Editing a minibinder against a DinB family protein

The target is a DinB family protein from Acidobacteriaceae. Its site combines helical surfaces, long loops and short strands, and the 81-residue minibinder meets it with two helices and a pair of strands.

Target sequence: MHPTFESVQQAYAEALGGVSAAKAQIRPDADPGKWCAQEVIEHLILTYRSTAEVLEERLRKGRPTLAPLLPAHESSWRATIMAGRFPGGGKAPDRVRPGQLQLGELSGLQLAAKFKLELARVDGLLDECAEKFGSQPMASHFAFGPLTADQWREFHAVHARHHLTQLSRILSSVH

Starting binder: VDEIQDEISFLLFKLIYEARTGDFSPEEIKKEWKEIVKLWKKANPKNKEEFDKIVKSYLQLIELLDDGSEVNINGEIYIYI

Folding the sequences together gives this model.
Amino acid sequence: MHPTFESVQQAYAEALGGVSAAKAQIRPDADPGKWCAQEVIEHLILTYRSTAEVLEERLRKGRPTLAPLLPAHESSWRATIMAGRFPGGGKAPDRVRPGQLQLGELSGLQLAAKFKLELARVDGLLDECAEKFGSQPMASHFAFGPLTADQWREFHAVHARHHLTQLSRILSSVH
Amino acid sequence: VDEIQDEISFLLFKLIYEARTGDFSPEEIKKEWKEIVKLWKKANPKNKEEFDKIVKSYLQLIELLDDGSEVNINGEIYIYI
Repeated sequence: MHPTFESVQQAYAEALGGVSAAKAQIRPDADPGKWCAQEVIEHLILTYRSTAEVLEERLRKGRPTLAPLLPAHESSWRATIMAGRFPGGGKAPDRVRPGQLQLGELSGLQLAAKFKLELARVDGLLDECAEKFGSQPMASHFAFGPLTADQWREFHAVHARHHLTQLSRILSSVH
Repeated sequence: VDEIQDEISFLLFKLIYEARTGDFSPEEIKKEWKEIVKLWKKANPKNKEEFDKIVKSYLQLIELLDDGSEVNINGEIYIYI
């Protein structure tokens, strides 16, 4: 797996190590509307599956995205991904909101395994798209516009690290 | 100067995110918009025309949000995740 994604996967495996299935379900008392640990991982799995679906569609069509790059796309990229930050406290888009996967109650080890599997699938699809389409943008993000393989990896890494901070806070607060 | 423009862009990105999810109060939207306007006026941007184009571009994205999962522009799909 690409070193960027390997680093992310290893950090999640460490954070989830030793987490029981029961602990993964506990919501922080201070904010009962916040996610539990499993819901954070489900959000990321849905994010990776949604990316995979778009990449598979690009491969099926046999061409990269033709979507335009807008000024808001460049501005958002510079203010977030390039700065290594993502806004907290907002609600996830419906497509990637947890509660849709019906996985049952999973341990940290099971969650880490699923996380790795889905991230590796995106990694493989990004490689396949780059081989077929070259270094140009291959698929488009609503907020960031058309992205290259390296940019998709950078987006997912920054997004995953943002949620790793959230995950660590949840796990330390539910003891 | 660039730091203030980056902060305004971050707030505009956050506002699109909140508008997109559809589960924020009108008062929360109004409060955030007032903060963006305040920061914009204080910033007195070096290239006002370029910055106004960026803000208009964010409004275009907000207007394209229908169901919030995908946006089709000229037959191309943008995915929001």

The structures and binding effects below come from computer prediction, so they are plausible estimates and not measurements. Every edit is made in the binder, on the best design so far.

1. T21G is predicted to boost binding. Thr21, on the first helix, rests against target Lys91, whereas glycine only grazes target Lys91, Ala92, Pro93 and Arg97. Removing the branched side chain may let this loop sit more comfortably against the helix. The edit is kept.

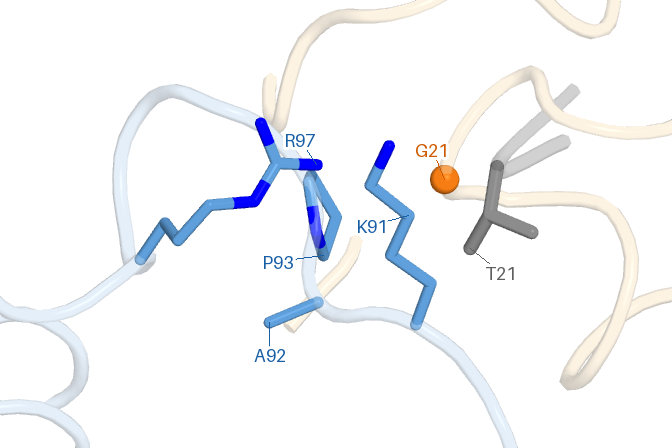
T21G near target Lys91, Ala92, Pro93 and Arg97, with the old side chain gray, the new one orange and target residues blue. In every panel, a dashed line is a polar contact in that particular model; a bond that most other predictions lack is treated as absent in the text.

2. E7D + S9G + E70R leaves predicted affinity about the same. Asp7 preserves the salt bridge to target Arg85, Gly9 gives up a hydrogen bond to target Ser75, and Arg70 replaces a salt bridge to target Arg95 with a like-charge pairing. The lost interactions seem dispensable, but the set is not adopted.

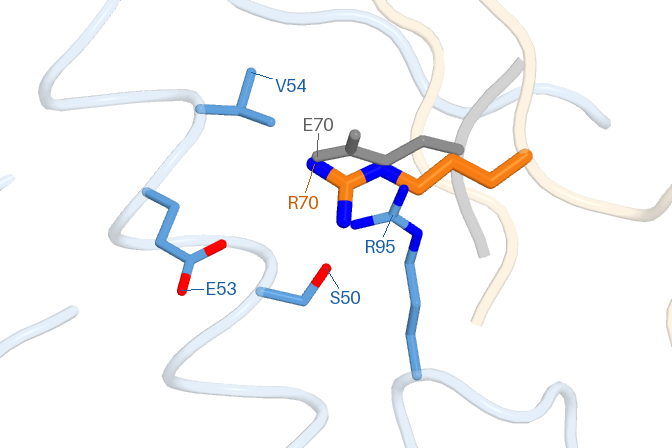
E70R with target Ser50, Glu53, Val54 and Arg95.

3. With Y17F + L61A + Y80D, predicted affinity decreases sharply, and the binder cannot be placed reliably. Previously, Tyr17 met target Phe86 and Pro87, while Leu61 and Tyr80 both touched target Phe142. Shrinking one of that ring's neighbors and charging another could be costly, though the edits cannot be separated.

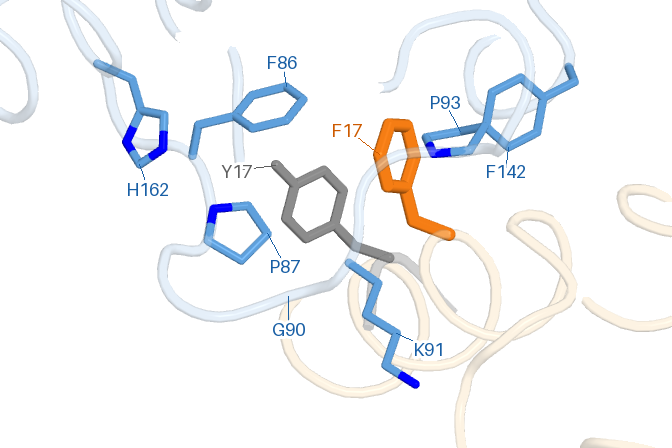
Y17F with target Phe86, Pro87, Pro93 and Phe142.

4. F10Y + F13V + L61F is predicted to diminish binding greatly. On the first helix, Tyr10 loses target Ala79 and Phe86, and Val13 retains only target Ser76 and Thr80. On the third, Phe61 trades target Phe142 for His73. Nonpolar coverage thins in several places, with no single edit clearly responsible.

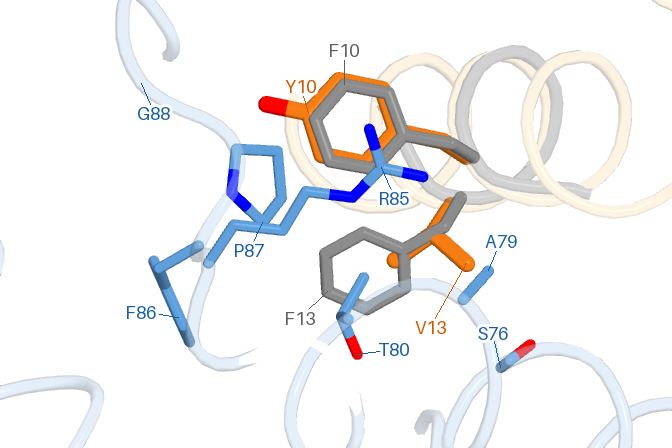
F10Y + F13V with target Ser76, Ala79, Thr80, Arg85, Phe86 and Pro87.

5. I79L makes no real difference to predicted affinity. This strand residue keeps its backbone hydrogen bonds to target Ser140 and Phe142 and its contact with Val54 and Trp152, while also reaching Ser50 and Thr51. Either aliphatic shape appears to fit, and Ile79 stays.

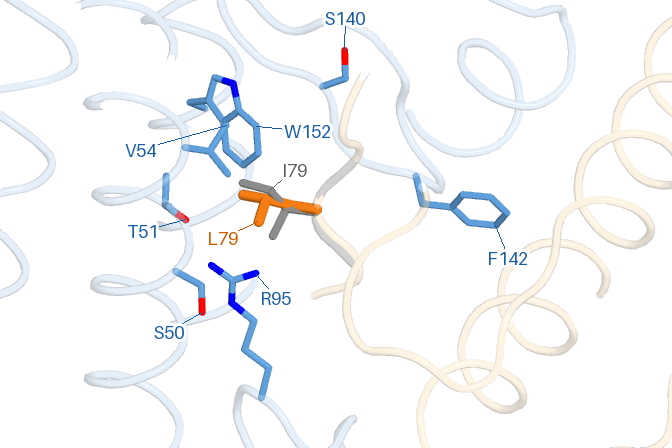
I79L with target Ser50, Thr51, Val54, Ser140, Phe142 and Trp152.

6. Predicted affinity decreases with F13M + I79L + Y80A. Met13 loses target Ser76 and Phe86, and Ala80 largely withdraws from target His141, Phe142 and Ala143. Since Leu79 is neutral alone, the other two edits are the likelier cause.

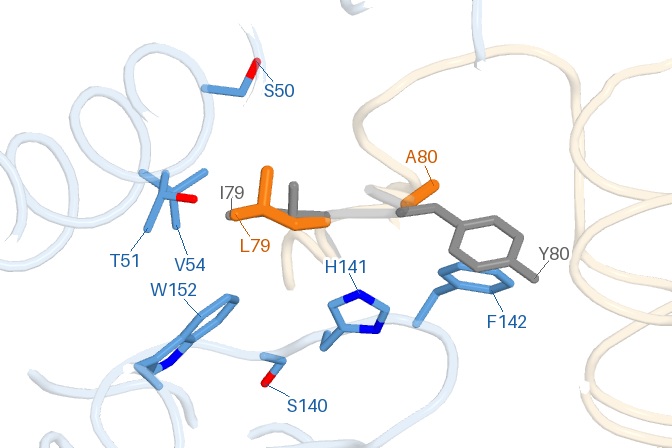
I79L + Y80A with target Val54, Ser140, His141, Phe142 and Trp152.

7. D6W + L65T brings a large decrease in predicted affinity. Trp6 exchanges a salt bridge to target Arg78 for contact with Ala79, Ala83 and Arg85. Thr65, smaller and more polar than leucine, no longer reaches target Phe142. Either loss could matter.

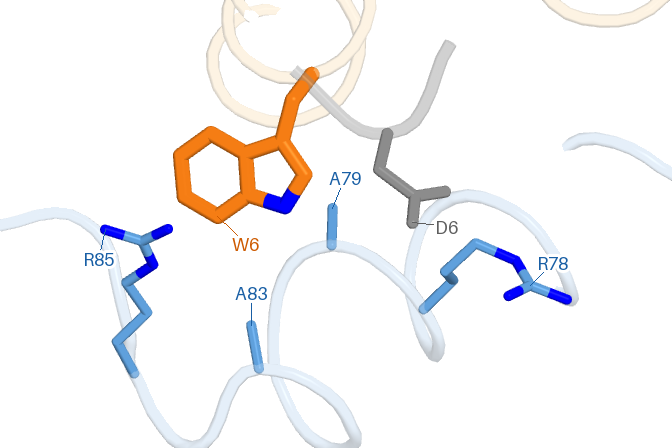
D6W with target Arg78, Ala79, Ala83 and Arg85.

8. D23S + P26A + K30R is predicted to diminish binding. The loop residue Asp23 forms a salt bridge with target Lys91, which neutral serine cannot preserve. Positions 26 and 30, on the second helix, have no consistent target contact before or after, so the contacts cannot reveal their share of the result.

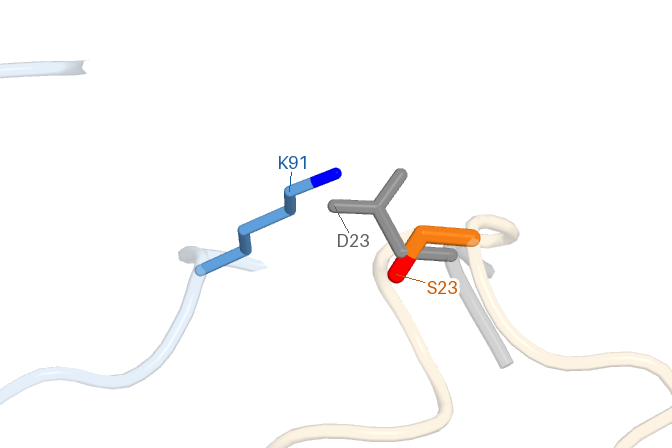
D23S beside target Lys91.

9. For D23E + L61Y + I79V, predicted affinity decreases. Glu23 touches target Lys91 without the salt bridge. Tyr61 leaves target Ala72 and hydrogen bonds to the backbone of Phe142 and Ala143, while Val79 preserves the strand pairing. Binder Leu64 also loses target Phe142, so the new hydrogen bonds may come at the expense of nearby packing.

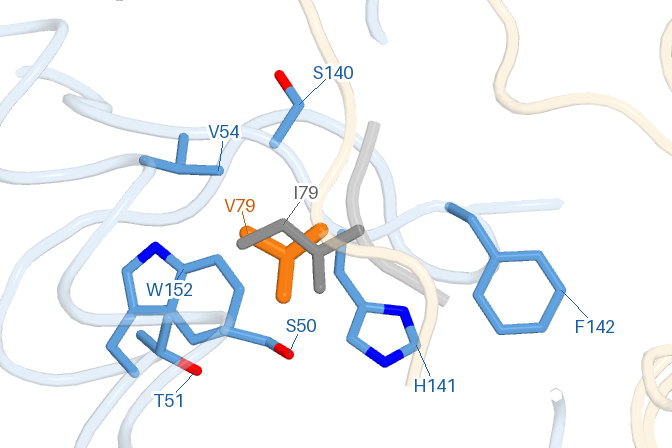
I79V with target Ser50, Thr51, Val54, Ser140, Phe142 and Trp152.

10. S9A + R20A + S69Q leaves predicted binding essentially unchanged and is not kept. Ala9 and Ala20 still touch target Ser75 and Pro93, respectively, but lose hydrogen bonds to Ser75 and the Lys91 backbone. Gln69 lets go of target Pro93 and Arg95. These polar contacts may add little, or a new salt bridge from binder Asp23 to target Arg97 may compensate.

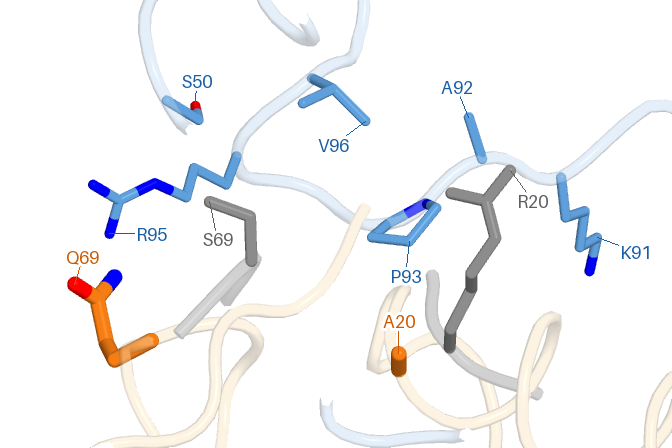
R20A + S69Q with target Lys91, Ala92, Pro93 and Arg95.

11. With Y78F + Y80I, predicted affinity increases. Phe78 keeps the tyrosine's contacts with target Ala67 and Ser140 through Phe142, and adds Pro68, His73 and Gly145. Ile80 narrows its contact to target Phe142, which binder Tyr17 and Arg20 now also reach. Dropping the hydroxyl at 78 may let the ring settle better, although neither edit is tested alone. Both carry forward.

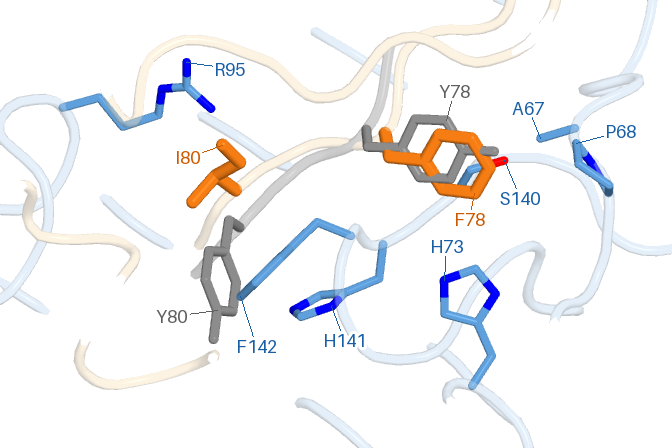
Y78F + Y80I with target Ala67, Pro68, His73, His141 and Phe142.

12. E76F is predicted to diminish binding. Glu76, on the second strand, forms salt bridges with target Arg58 and Arg63 and a hydrogen bond to the Leu66 backbone. Phenylalanine only lies against target Ala67 and Pro68, apparently a poor substitute for a carboxylate in this basic patch.

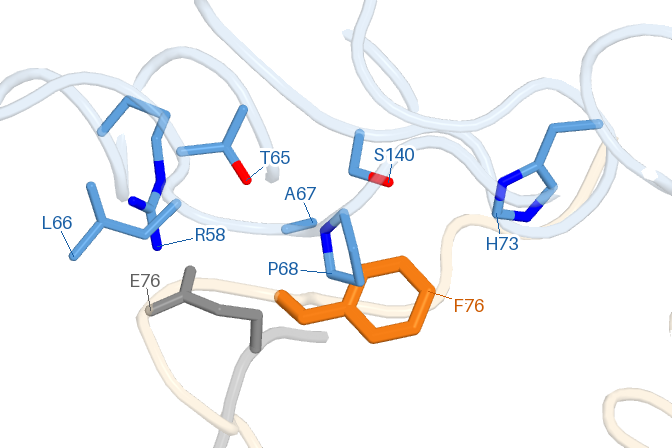
E76F with target Arg58, Leu66, Ala67 and Pro68.

13. Predicted affinity decreases steeply with E7Y. The salt bridge to target Arg85 disappears, and tyrosine finds no lasting contact. Aspartate kept that bridge in the neutral trial 2, which suggests that charge matters more here than side chain length.

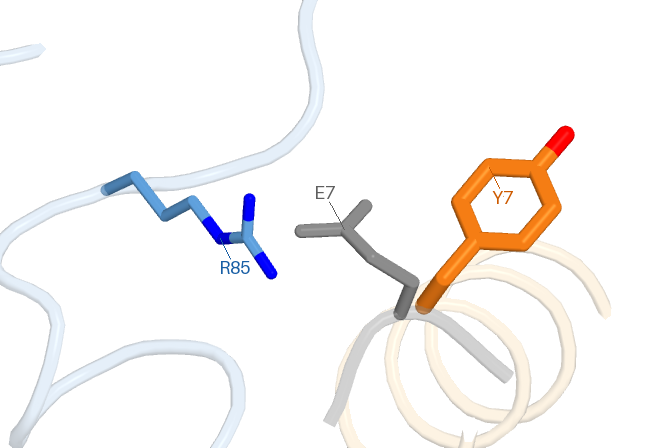
E7Y beside target Arg85.

14. D6F + K53I is predicted to diminish binding substantially. Asp6 lies against target Arg78, whereas Phe6 only skims it. On the third helix, Ile53 makes fuller contact with target Pro71 than lysine does. Together with trial 7, this hints that an aromatic suits position 6 poorly, though both trials include a second edit.

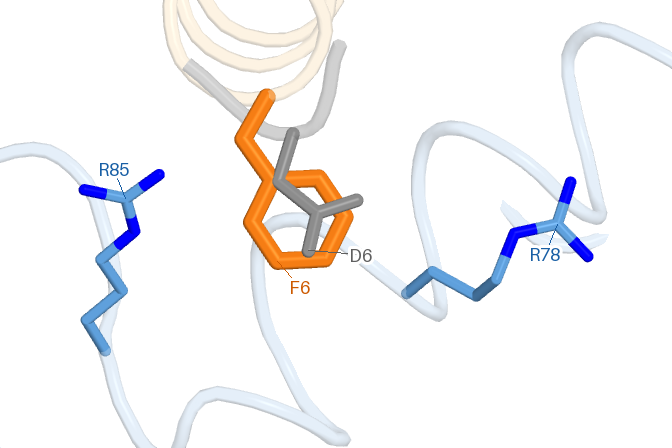
D6F near target Arg78 and Arg85.

15. S57I causes a large decrease in predicted affinity, and no dependable bound arrangement emerges. Ser57, on the third helix, sits against target Pro71 and Ala72 and hydrogen bonds to the Ala72 backbone. Isoleucine has no hydroxyl and is probably too bulky for such a close approach.

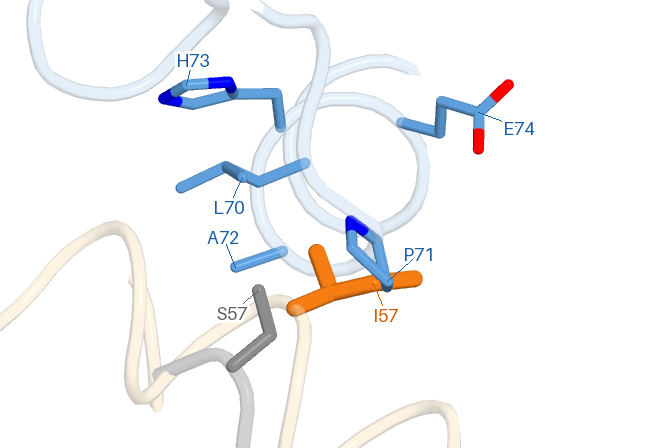
S57I laid onto the earlier design's pose, with target Leu70 through Glu74.

16. F13A + R20A + D23S is predicted to boost binding. Ala13 keeps only target Ser76 and Pro87 from phenylalanine's broad footprint, Ala20 keeps target Phe142 but loses Pro93, and Ser23 gives up the salt bridge to target Lys91. Meanwhile, binder Tyr17 gains contact with target Pro87 and a hydrogen bond to His141. The smaller neighbors may give it room, but that bond also appears in the unfavorable trials 4 and 6, so it cannot be the whole explanation. Ser23's presence here also cautions against blaming it alone for trial 8. All three edits are kept.

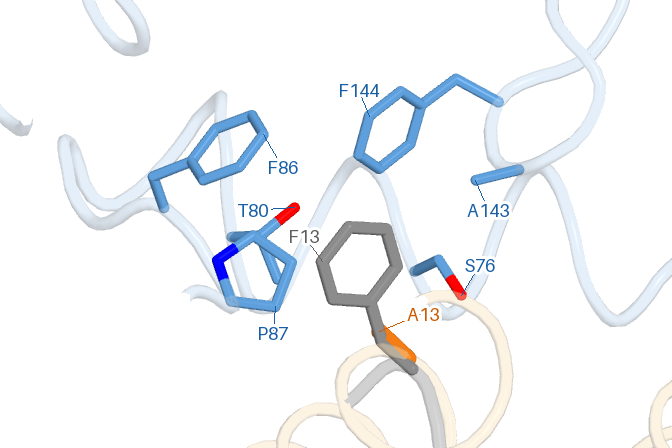
F13A with target Ser76, Thr80, Phe86, Pro87, Ala143 and Phe144.

17. With Y58T + L65I, predicted affinity decreases. Tyr58, on the third helix, hydrogen bonds to target Ala72, Ser75 and Ser76, while the shorter threonine merely brushes Ala72. Ile65 still touches target Phe142, making the lost tyrosine the more plausible cause.

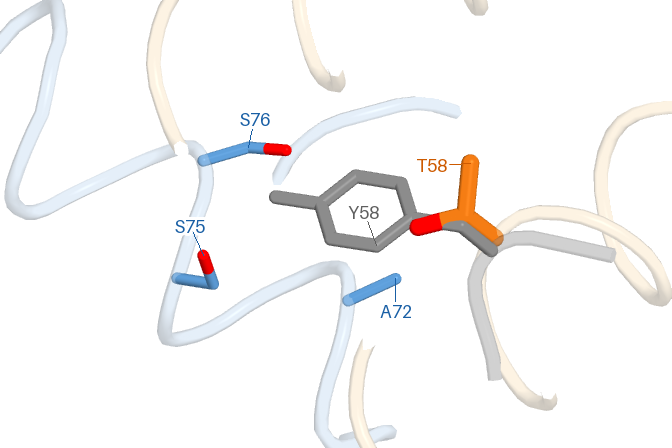
Y58T with target Ala72, Ser75 and Ser76.

The best design overall comes from trial 16 and carries F13A + R20A + T21G + D23S + Y78F + Y80I. Its interface is confidently modelled, and its predicted affinity is far higher than that of the starting binder.

Final binder: VDEIQDEISFLLAKLIYEAAGGSFSPEEIKKEWKEIVKLWKKANPKNKEEFDKIVKSYLQLIELLDDGSEVNINGEIFIII

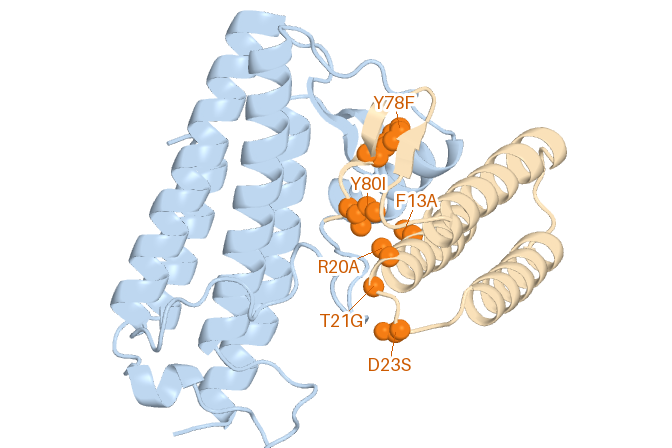
The final complex, with the target pale blue, the binder pale orange and side chains that differ from the start shown as orange spheres.

For this target, the predictions favor nonpolar coverage of its Phe142, supplied by binder Ile16, Tyr17, Ala20, Leu65, Val71, Phe78 and Ile80. Binder position 79 pairs through its backbone with the target strand and accepts isoleucine or leucine. Binder Phe10 and Tyr17 cover target Phe86 and Pro87, and the best design has small residues at 13, 20 and 21, though only Gly21 is tested alone.

Around that center, the predictions favor acids at binder positions 7 and 76, and less certainly 6, facing target arginines. They also favor a small hydrogen-bonding serine at 57 and probably the long reach of tyrosine at 58. Avoid swapping those acids for aromatics or crowding position 57, and be wary of replacing Leu61 or putting small or charged residues at 80, changes seen only in combinations with lower predicted affinity.